Interviewer: What surface of the target does this binder cover?

Designer: A mostly helical face of a CdiI immunity protein domain-containing protein from Gammaproteobacteria, where tyrosines lie among charged side chains. The binder is a nanobody that reaches it with all three CDR loops. The structures and all effects on binding are computed, not measured.

Interviewer: The target sequence is: MNKDLFNNLEQILGAYFHQDWEEEFSSEKSVIEYILENEPPQKIISAKEAIDELLNIDMSESEYKEKIFSMGSEYEYEVDGYTSKQWLKYLRDSFDI

The starting nanobody is: QVQLQESGGGLVQPGGSLRLSCAASGFTRRIFITGWFRQAPGKEREFVAASNKILETTNYADSVKGRFTISTDNAKNTVYLQMNSLNSGDTAVYYCAADTGLLRDIEDPSSYDYWGQGTQVTVSS

In silico complex, binder last:
């Protein structure tokens, strides 16, 4: 896998969905809006491509969850009723700029 | 620039049917949640139906369940509300709503960032 491709996704997830993200942002949606407004488009496109690569891998839900966590995300999408794969699809579609 | 545009409202007799449409345009972000709300004179805006594209679910208010059906045409960026077996209690202005995030409470109008202008539905004999 291309390490530079996943480095951008990991940086975005770790920098914005860190353990204290709710102190900086009112909602997950506002985190995404901030990313889209403040990151270079090239980095957002790269992150979207990394998500596409992850979704093309036939992983279990627990494997998707572990991968997201390993990239630094502390957002608890499951509390809101979403699976890891569903949240990745949401991110990918949100980054389709 | 961002716009939700409802159409298909009108006057109908009890037991009749109407199909409402809501066309979305000008959005720079994908719409994941669409909903229909309605407001009768002197009442608060109330939930009617919603569709969650990520969860792949539809939800209905108890008062319309079995009579109304929400559907979407992703290619046209349009959501529909098929309303059957209409009665006088369904008389209201119907509003299309949308959100580009993950919603926790799809029945709460304050959870939606985008709203149409509304279309009048009047059920009278």
């Amino acid at each position: 896998m291309n390490k530079d491709l996943f480095n951008n996704l990991e940086q975005i997830l770790g920098a914005y969905f860190h353990q204290d993200w709710e102190e900086e942002f009112s909602s997950e949606k506002s985190v995404i809006e901030y990313i889209l407004e403040n990151e270079p488009p090239q980095k957002i496109i790269s992150a979207k491509e990394a998500i596409d690569e992850l979704l093309n891998i036939d992983m279990s839900e627990s494997e998707y969850k572990e991968k997201i966590f390993s990239m630094g995300s502390e957002y608890e999408y499951e509390v809101d009723g979403y699976t890891s794969k569903q949240w990745l699809k949401y991110l990918r579609d949100s980054f389709d700029i | 620039q961002v716009q939700l545009q409802e159409s298909g409202g009108g006057l109908v007799q009890p037991g009749g049917s109407l199909r409402l449409s809501c066309a979305a345009s000008g959005f720079t972000r994908r719409i994941f949640i669409t909903g229909w709300f309605r407001q009768a004179p002197g009442k608060e805006r109330e939930f009617v139906a919603a569709s969650n594209k990520i969860l792949e679910t539809t939800n209905y208010a108890d008062s319309v369940k079995g009579r109304f059906t929400i559907s979407t045409d992703n290619a046209k960026n349009t959501v529909y509300l098929q309303m059957n077996s209409l009665n006088s209690g369904d008389t209201a202005v119907y509003y299309c709503a949308a959100d580009t995030g993950l919603l926790r409470d799809i029945e709460d109008p304050s959870s939606y960032d985008y709203w149409g202008q509304g279309t009048q539905v009047t059920v009278s004999s």

Numbering runs sequentially along each chain, with no antibody scheme. Substitutions are always in the binder, and each trial is compared with the incumbent, the best design so far.

The first trial is L55P/L103E. L55 in CDR2 rests against target Y82, which L103 in CDR3 only grazes. Is predicted binding tighter, looser or the same?

Designer: Much looser, with no reliable pose. Proline may distort CDR2, or glutamate may be unwelcome beside an aromatic ring on an already acidic surface. The pair cannot separate these possibilities.

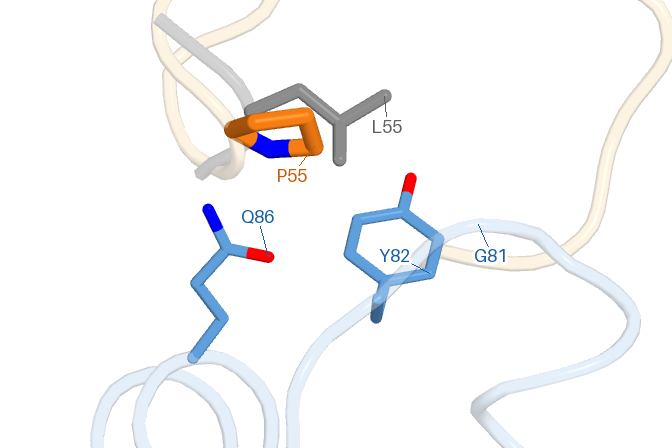
L55P laid onto the earlier pose near target G81, Y82 and Q86, with the old side chain gray, the new one orange and target residues blue. The close-ups each come from a single predicted structure, whose polar contacts are dashed; the text counts only contacts that most of the models share.

Interviewer: Next is D99E/L103I, both in CDR3. D99 lies against target K29 in a salt bridge, and L103 brushes Y82. Is the change predicted to be neutral?

Designer: No, beneficial, and it becomes the incumbent. E99 keeps the bridge, I103 makes a backbone hydrogen bond to target Y82, and binder L102 gains contact with target E28. Glutamate's reach or isoleucine's branching may seat the loop better.

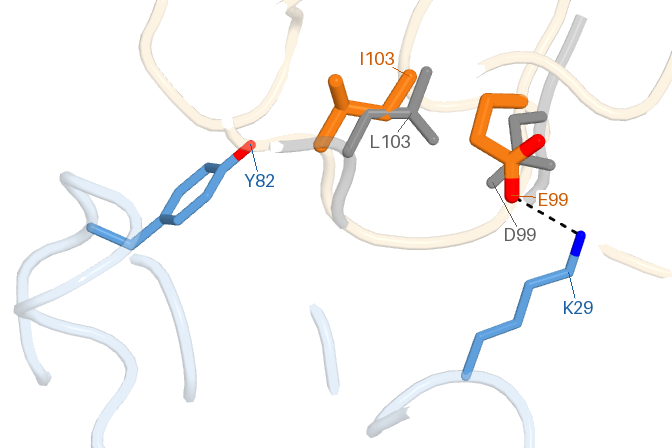
D99E and L103I with target K29 and Y82.

Interviewer: In I33N/L102F, I33 of CDR1 is barely in reach of target Y82, while L102 nestles among target E28, Y75, Y82 and Y90. Does the pair strengthen or weaken the modelled complex?

Designer: It weakens it greatly, leaving no dependable pose. A rigid phenyl ring may not fit among those tyrosines, and asparagine may disturb the packing of CDR1.

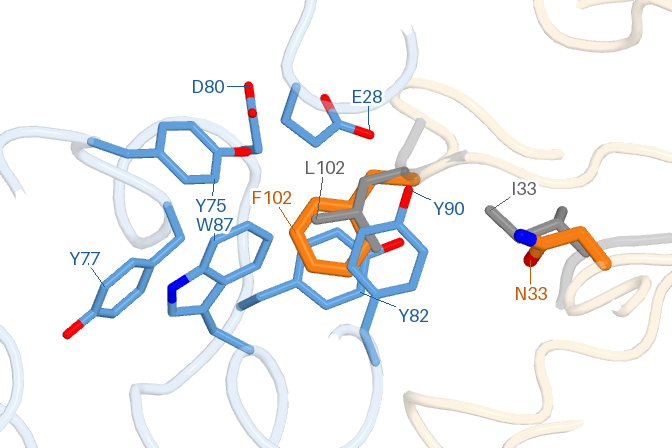
L102F and I33N with target E28, Y75, Y82, Y90 and their neighbours.

Interviewer: E99D/I103G changes the residue bridging to target K29 and the one whose backbone bonds to Y82. Does it sacrifice predicted strength?

Designer: Yes, strength drops. D99 still forms the bridge and binder R104 now rests on target D80, but G103 only skims Y82. Glycine's flexibility may cost the hydrogen bond, since a side chain helps to position its own backbone.

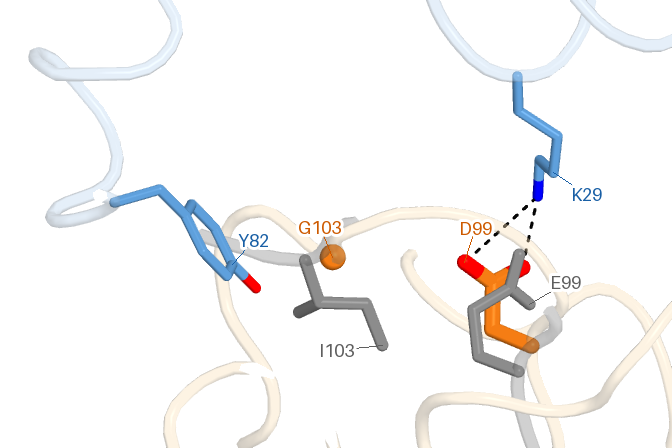
E99D and I103G with target K29 and Y82.

Interviewer: Consider T57I/E99D. T57 in CDR2 has no lasting target contact, and E99 both packs against and pairs with target K29. Which way does predicted binding move?

Designer: Downward. I57 stays clear of the target, while D99 keeps the salt bridge but loses the packing. The shorter acid is the likelier cause, though an indirect effect of I57 remains possible.

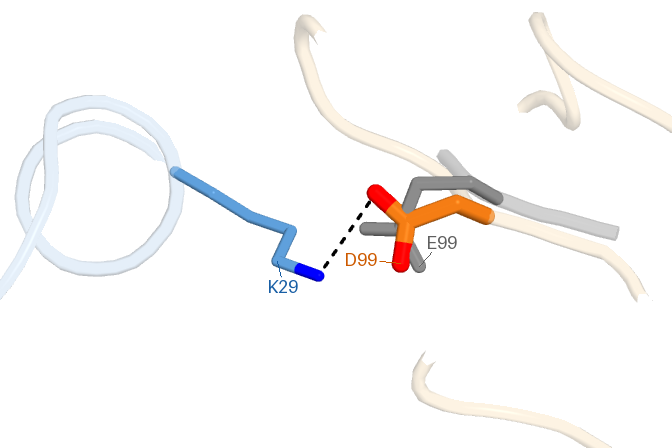
E99D with target K29.

Interviewer: G101M/L102N/R104N is all in CDR3. G101 lightly touches target E28, K29 and Y90, L102 sits among the tyrosines, and R104 pairs with target D80. Is this variant predicted to bind more strongly?

Designer: No, it appears to bind far more weakly, and its placement is uncertain. Methionine may crowd the space at 101, while asparagine at 102 puts a polar group among aromatic rings. Neither can be judged apart from the change at 104.

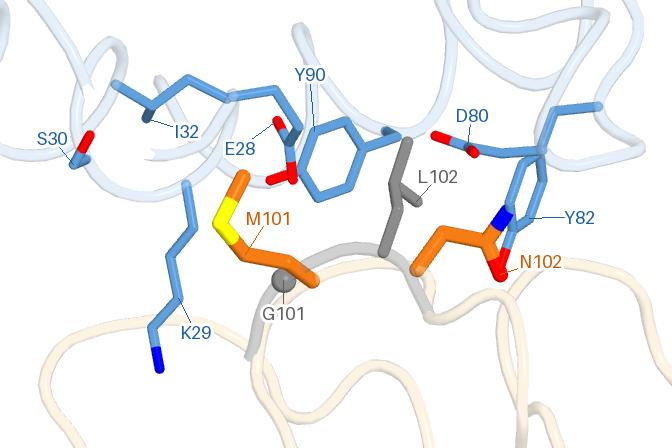
L102N and G101M laid onto the earlier pose, near target E28, K29, Y82 and Y90.

Interviewer: What about R29I/N52I? Binder R29 in CDR1 forms a salt bridge with target E33 and leans on L36, and N52 in CDR2 hydrogen-bonds to target Y82. Tighter, looser or the same?

Designer: Predicted to be much looser, without a trustworthy pose. Isoleucine's side chain offers neither a charge nor a hydrogen bond, so losing these polar links together is a plausible cause.

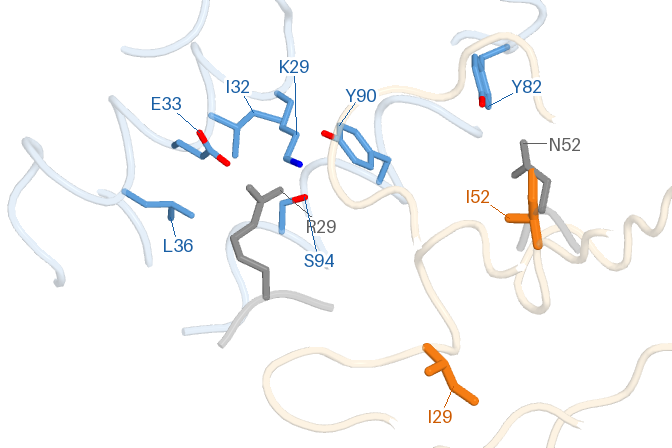
R29I and N52I laid onto the earlier pose, near target E33, L36 and Y82.

Interviewer: I54Y/I103F introduces two aromatics. I54 in CDR2 lies across target Y82, Q86 and Y90, with a backbone hydrogen bond to Q86, and I103's backbone bonds to Y82. Is that neutral in the prediction?

Designer: No, severely detrimental, and no convincing pose emerges. I54 already fits against several residues, so tyrosine may be too bulky there, although F103 could contribute.

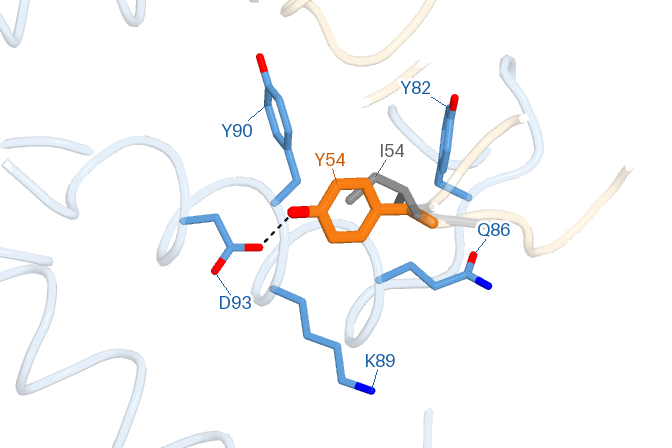
I54Y with target Y82, Q86, K89, Y90 and D93.

Interviewer: Take F32S/G101I. F32 in CDR1 covers target Y90 and D93, and G101 sits just within reach of E28, K29 and Y90. Is the complex predicted to strengthen or weaken?

Designer: To weaken sharply, with no settled pose. Serine gives up the ring that lies on target Y90. This is also the second bulky replacement for G101 to accompany a lost pose, which hints at little room there.

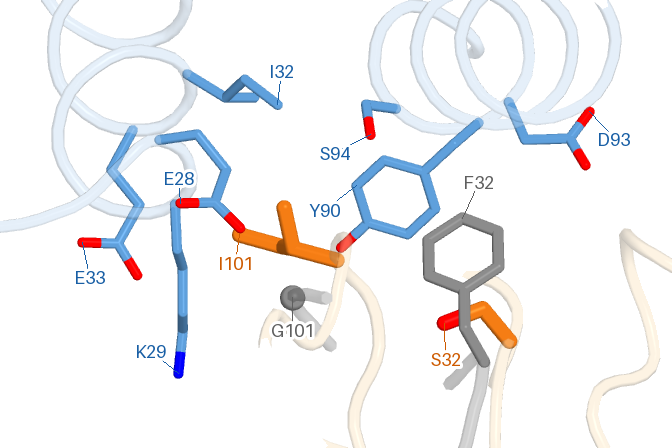
G101I and F32S with target E28, K29, Y90, D93 and nearby residues.

Interviewer: R29F/N52D revisits binder R29, on target E33 and L36, and N52, bonded to target Y82. Is predicted strength sacrificed?

Designer: Yes, heavily. F29 only grazes target D93, S94 and D96, and D52 scarcely reaches Y82. Binder T100 gains a hydrogen bond to target K29, but binder R30 loses a salt bridge to D93. Phenylalanine probably cannot replace arginine's polar contacts, and aspartate lacks asparagine's hydrogen-bond donor.

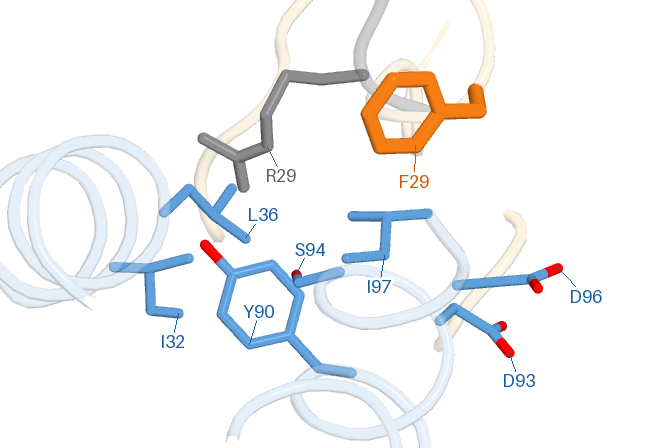
R29F with target L36, D93, S94, D96 and their neighbours.

Interviewer: In E99D/P109L, E99 is the partner of target K29, and P109 in CDR3 makes no consistent target contact. Where does this push predicted binding?

Designer: Down. L109 also stays off the target, and D99 again bridges to K29 without packing against it. E99D has now fared worse with three different partners, which points to a preference for glutamate, though it never appears alone.

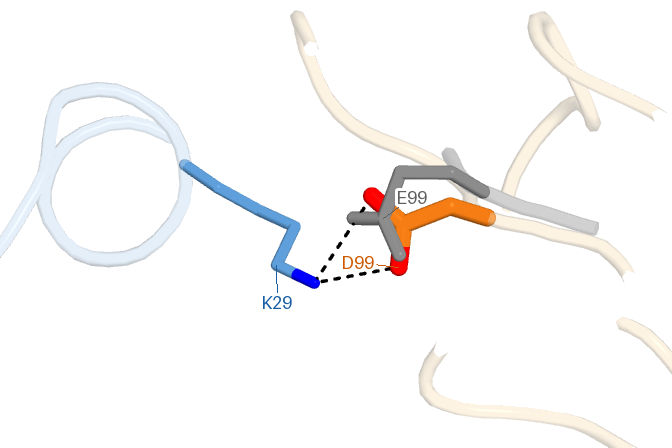
E99D beside target K29.

Interviewer: L102G/R104D replaces the leucine that touches target E28, Y75, Y82 and Y90, and the arginine paired with D80. Is stronger binding predicted?

Designer: Yes, it appears stronger, and this is the new incumbent. G102 makes a backbone hydrogen bond to target Y90, and binder F32 extends onto S94. Yet D104 sits near the like-charged target D80, binder R30 lets go of D93, and N52 loses its bond to Y82. The contacts do not explain the gain well.

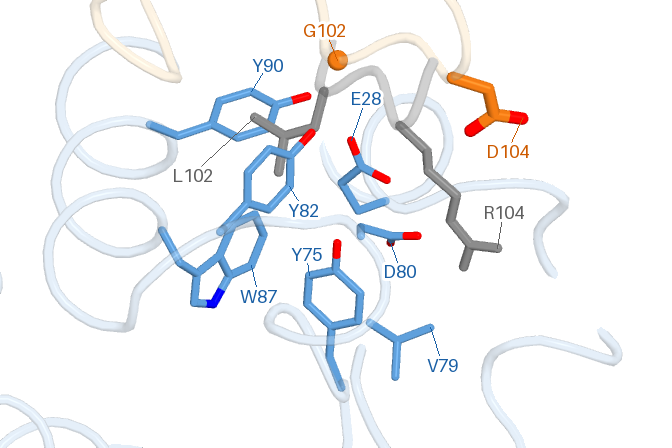
L102G and R104D with target E28, Y75, D80, Y82, Y90 and nearby residues.

Interviewer: Then comes G102L/D105N. G102 has that backbone bond to target Y90, and D105 in CDR3 has no regular target contact. What is the predicted verdict?

Designer: Looser. L102 regains its packing and makes a backbone bond to target E28. Binder R30 and N52 recover their lost contacts, while F32 leaves S94. N105 stays clear of the target, so the contacts give no clear reason for the decline.

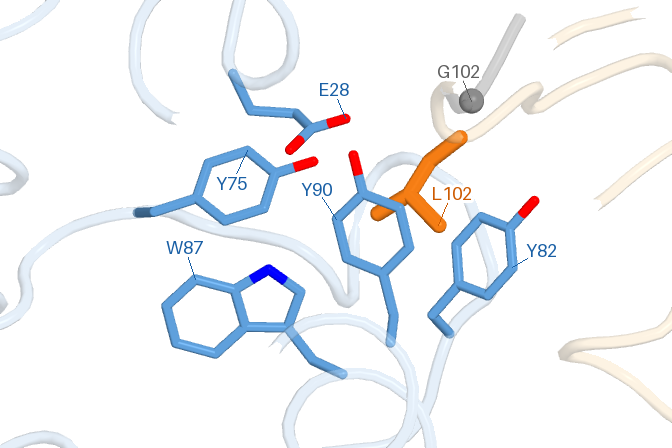
G102L with target E28, Y75, Y82, W87 and Y90.

Interviewer: In R30P/L55K/D104K, R30 of CDR1 forms a salt bridge with target D96, L55 rests on Y82 with a backbone bond to Q86, and D104 is near D80. Is the predicted effect neutral?

Designer: No, strongly detrimental, with no credible pose. Lysine at 104 might seem a natural partner for target D80, but any such benefit fails to show. With three changes, the cause is unresolved.

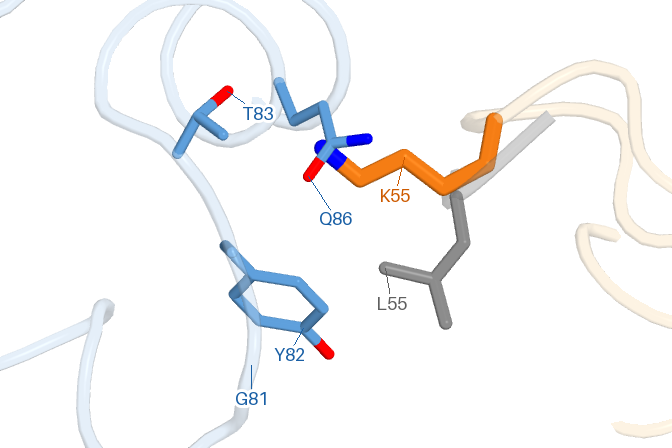
L55K laid onto the earlier pose, near target G81, Y82, T83 and Q86.

Interviewer: L55F/D113I alters that leucine on target Y82 and Q86, plus D113 of CDR3, which forms another salt bridge to target K29. Does it strengthen or weaken the modelled complex?

Designer: It weakens it. F55 lies on target G81 and Y82 without the Q86 bond, and binder R30 picks up contact with D93. I113 has no stable contact, so the missing bridge to K29 is a reasonable suspect.

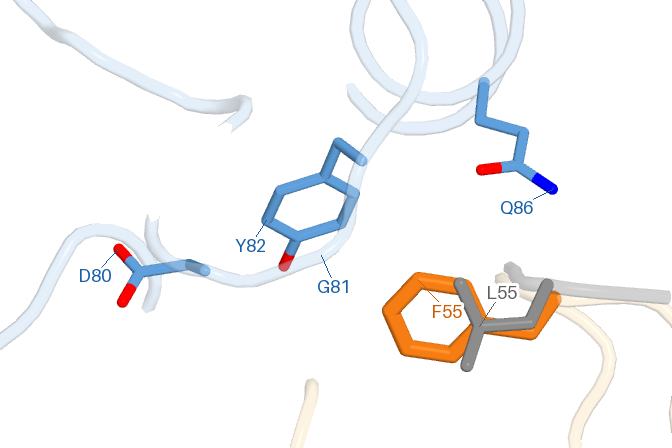
L55F with target D80, G81, Y82 and Q86.

Interviewer: Now F32N/L55A/D113F. F32 covers target Y90, D93 and S94, L55 contacts Y82 and Q86, and D113 pairs with K29. Does this cost predicted strength?

Designer: Yes, a great deal, and the pose becomes unreliable. The variant trims nonpolar surface at both tyrosines and removes an acid from target K29, so the losses may compound.

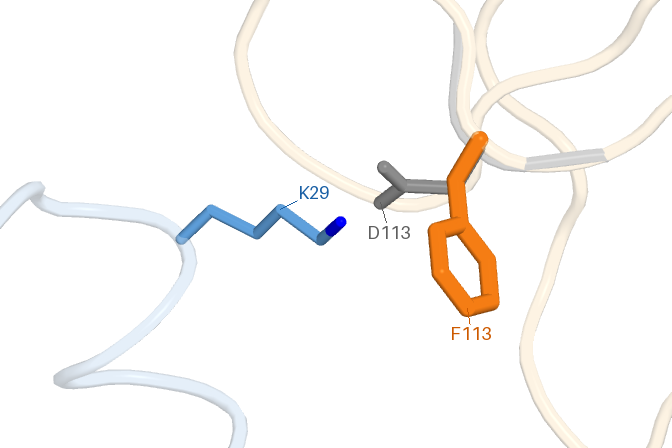
D113F laid onto the earlier pose, near target K29.

Interviewer: L55G/G102L changes the leucine on target Y82 and Q86, and the glycine bonded to Y90. In which direction does predicted binding go?

Designer: Steeply downward, and the pose shifts. L102 packs against target E28, Y82 and Y90, but G55 merely brushes Q86. Binder R29 leaves L36, and F32 leaves S94. Position 55 probably needs a substantial side chain to brace against Y82.

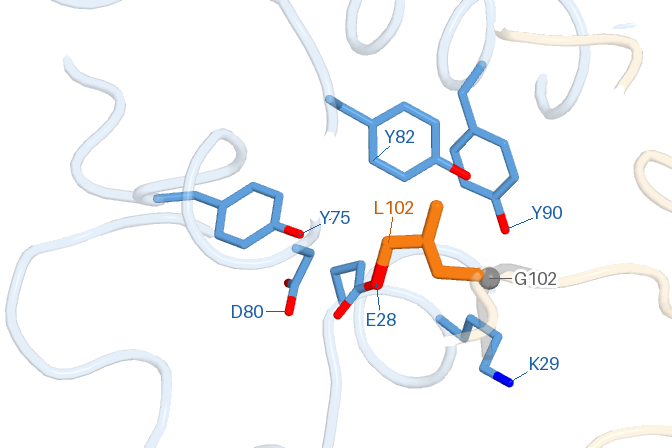
G102L with target E28, K29, Y75, D80, Y82 and Y90.

Interviewer: In R30P/L55K/G102L, R30 pairs with target D96, L55 contacts Y82 and Q86, and G102 bonds to Y90. Is this variant predicted to bind more strongly?

Designer: Yes, and it takes over as incumbent. P30 only skims target D93, but K55 lies along G81 and Y82, while L102 packs against E28, Y82 and Y90 with a backbone bond to E28. Binder R29 trades L36 for a hydrogen bond to S94, N52 bonds to Y82 again, I54 packs against Q86, and F32 leaves S94.

Lysine's long hydrocarbon stem may stand in for leucine. R30P/L55K fared badly alongside G102 and K104, so its value evidently depends on the CDR3 that accompanies it.

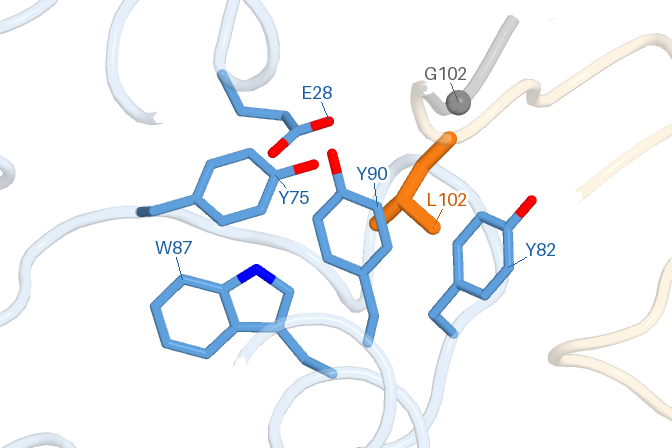
G102L among target E28, Y75, Y82, W87 and Y90.

Interviewer: L102M/I103F replaces the leucine on target E28, Y82 and Y90, and the isoleucine whose backbone bonds to Y82. Is predicted binding tighter, looser or the same?

Designer: Looser, so the incumbent stays. Both backbone bonds survive, and M102 touches target Y75, Y82, W87 and Y90 but stops packing against E28. Binder R29 gains L36 and Y90, I54 reaches K89, and D104 moves away from D80. These contacts do not account for the loss, though methionine's flexibility or phenylalanine's bulk may carry a cost.

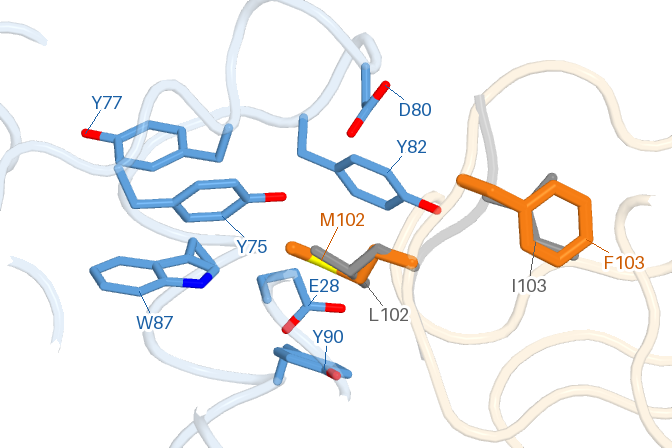
L102M and I103F with target E28, Y75, Y82, W87, Y90 and nearby residues.

Interviewer: Which design is best overall?

Designer: The one carrying R30P/L55K/D99E/L103I/R104D, with leucine restored at 102. It has a confidently modelled interface and is predicted to bind far better than the start.

Its sequence is: QVQLQESGGGLVQPGGSLRLSCAASGFTRPIFITGWFRQAPGKEREFVAASNKIKETTNYADSVKGRFTISTDNAKNTVYLQMNSLNSGDTAVYYCAAETGLIDDIEDPSSYDYWGQGTQVTVSS

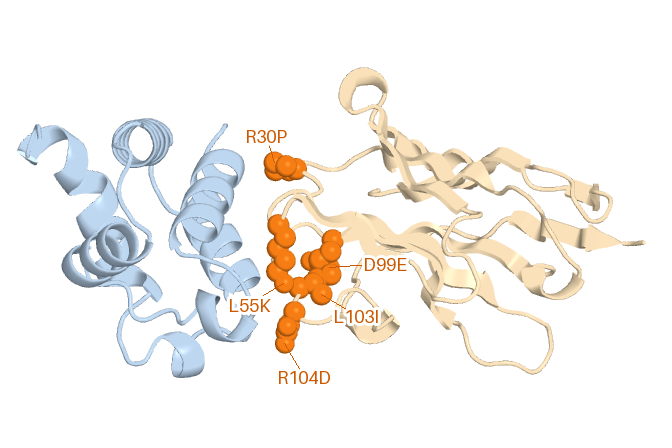
The final complex, with the target pale blue, the binder pale orange and side chains that differ from the start as orange spheres.

Interviewer: What does this target want from a binder?

Designer: The predictions favor covering target Y82 and Y90 with an aromatic at binder position 32, aliphatic side chains at 54 and 102, and a substantial side chain such as lysine at 55. Glycine can also serve at 102, depending on its companions. Isoleucine at 103 appears to support a backbone bond to Y82.

Around that core, they favor acids at binder positions 99 and 113 for target K29, preferably glutamate at 99, along with arginine at 29 and asparagine at 52 for polar contacts. The salt bridges from binder positions 30 and 104 appear dispensable.

The predictions disfavor bulk at 101, aromatics at 54, 102 or 103, small residues or proline at 55, and small polar residues at 32. Every substitution came with at least one other, so these preferences are inferences from combinations.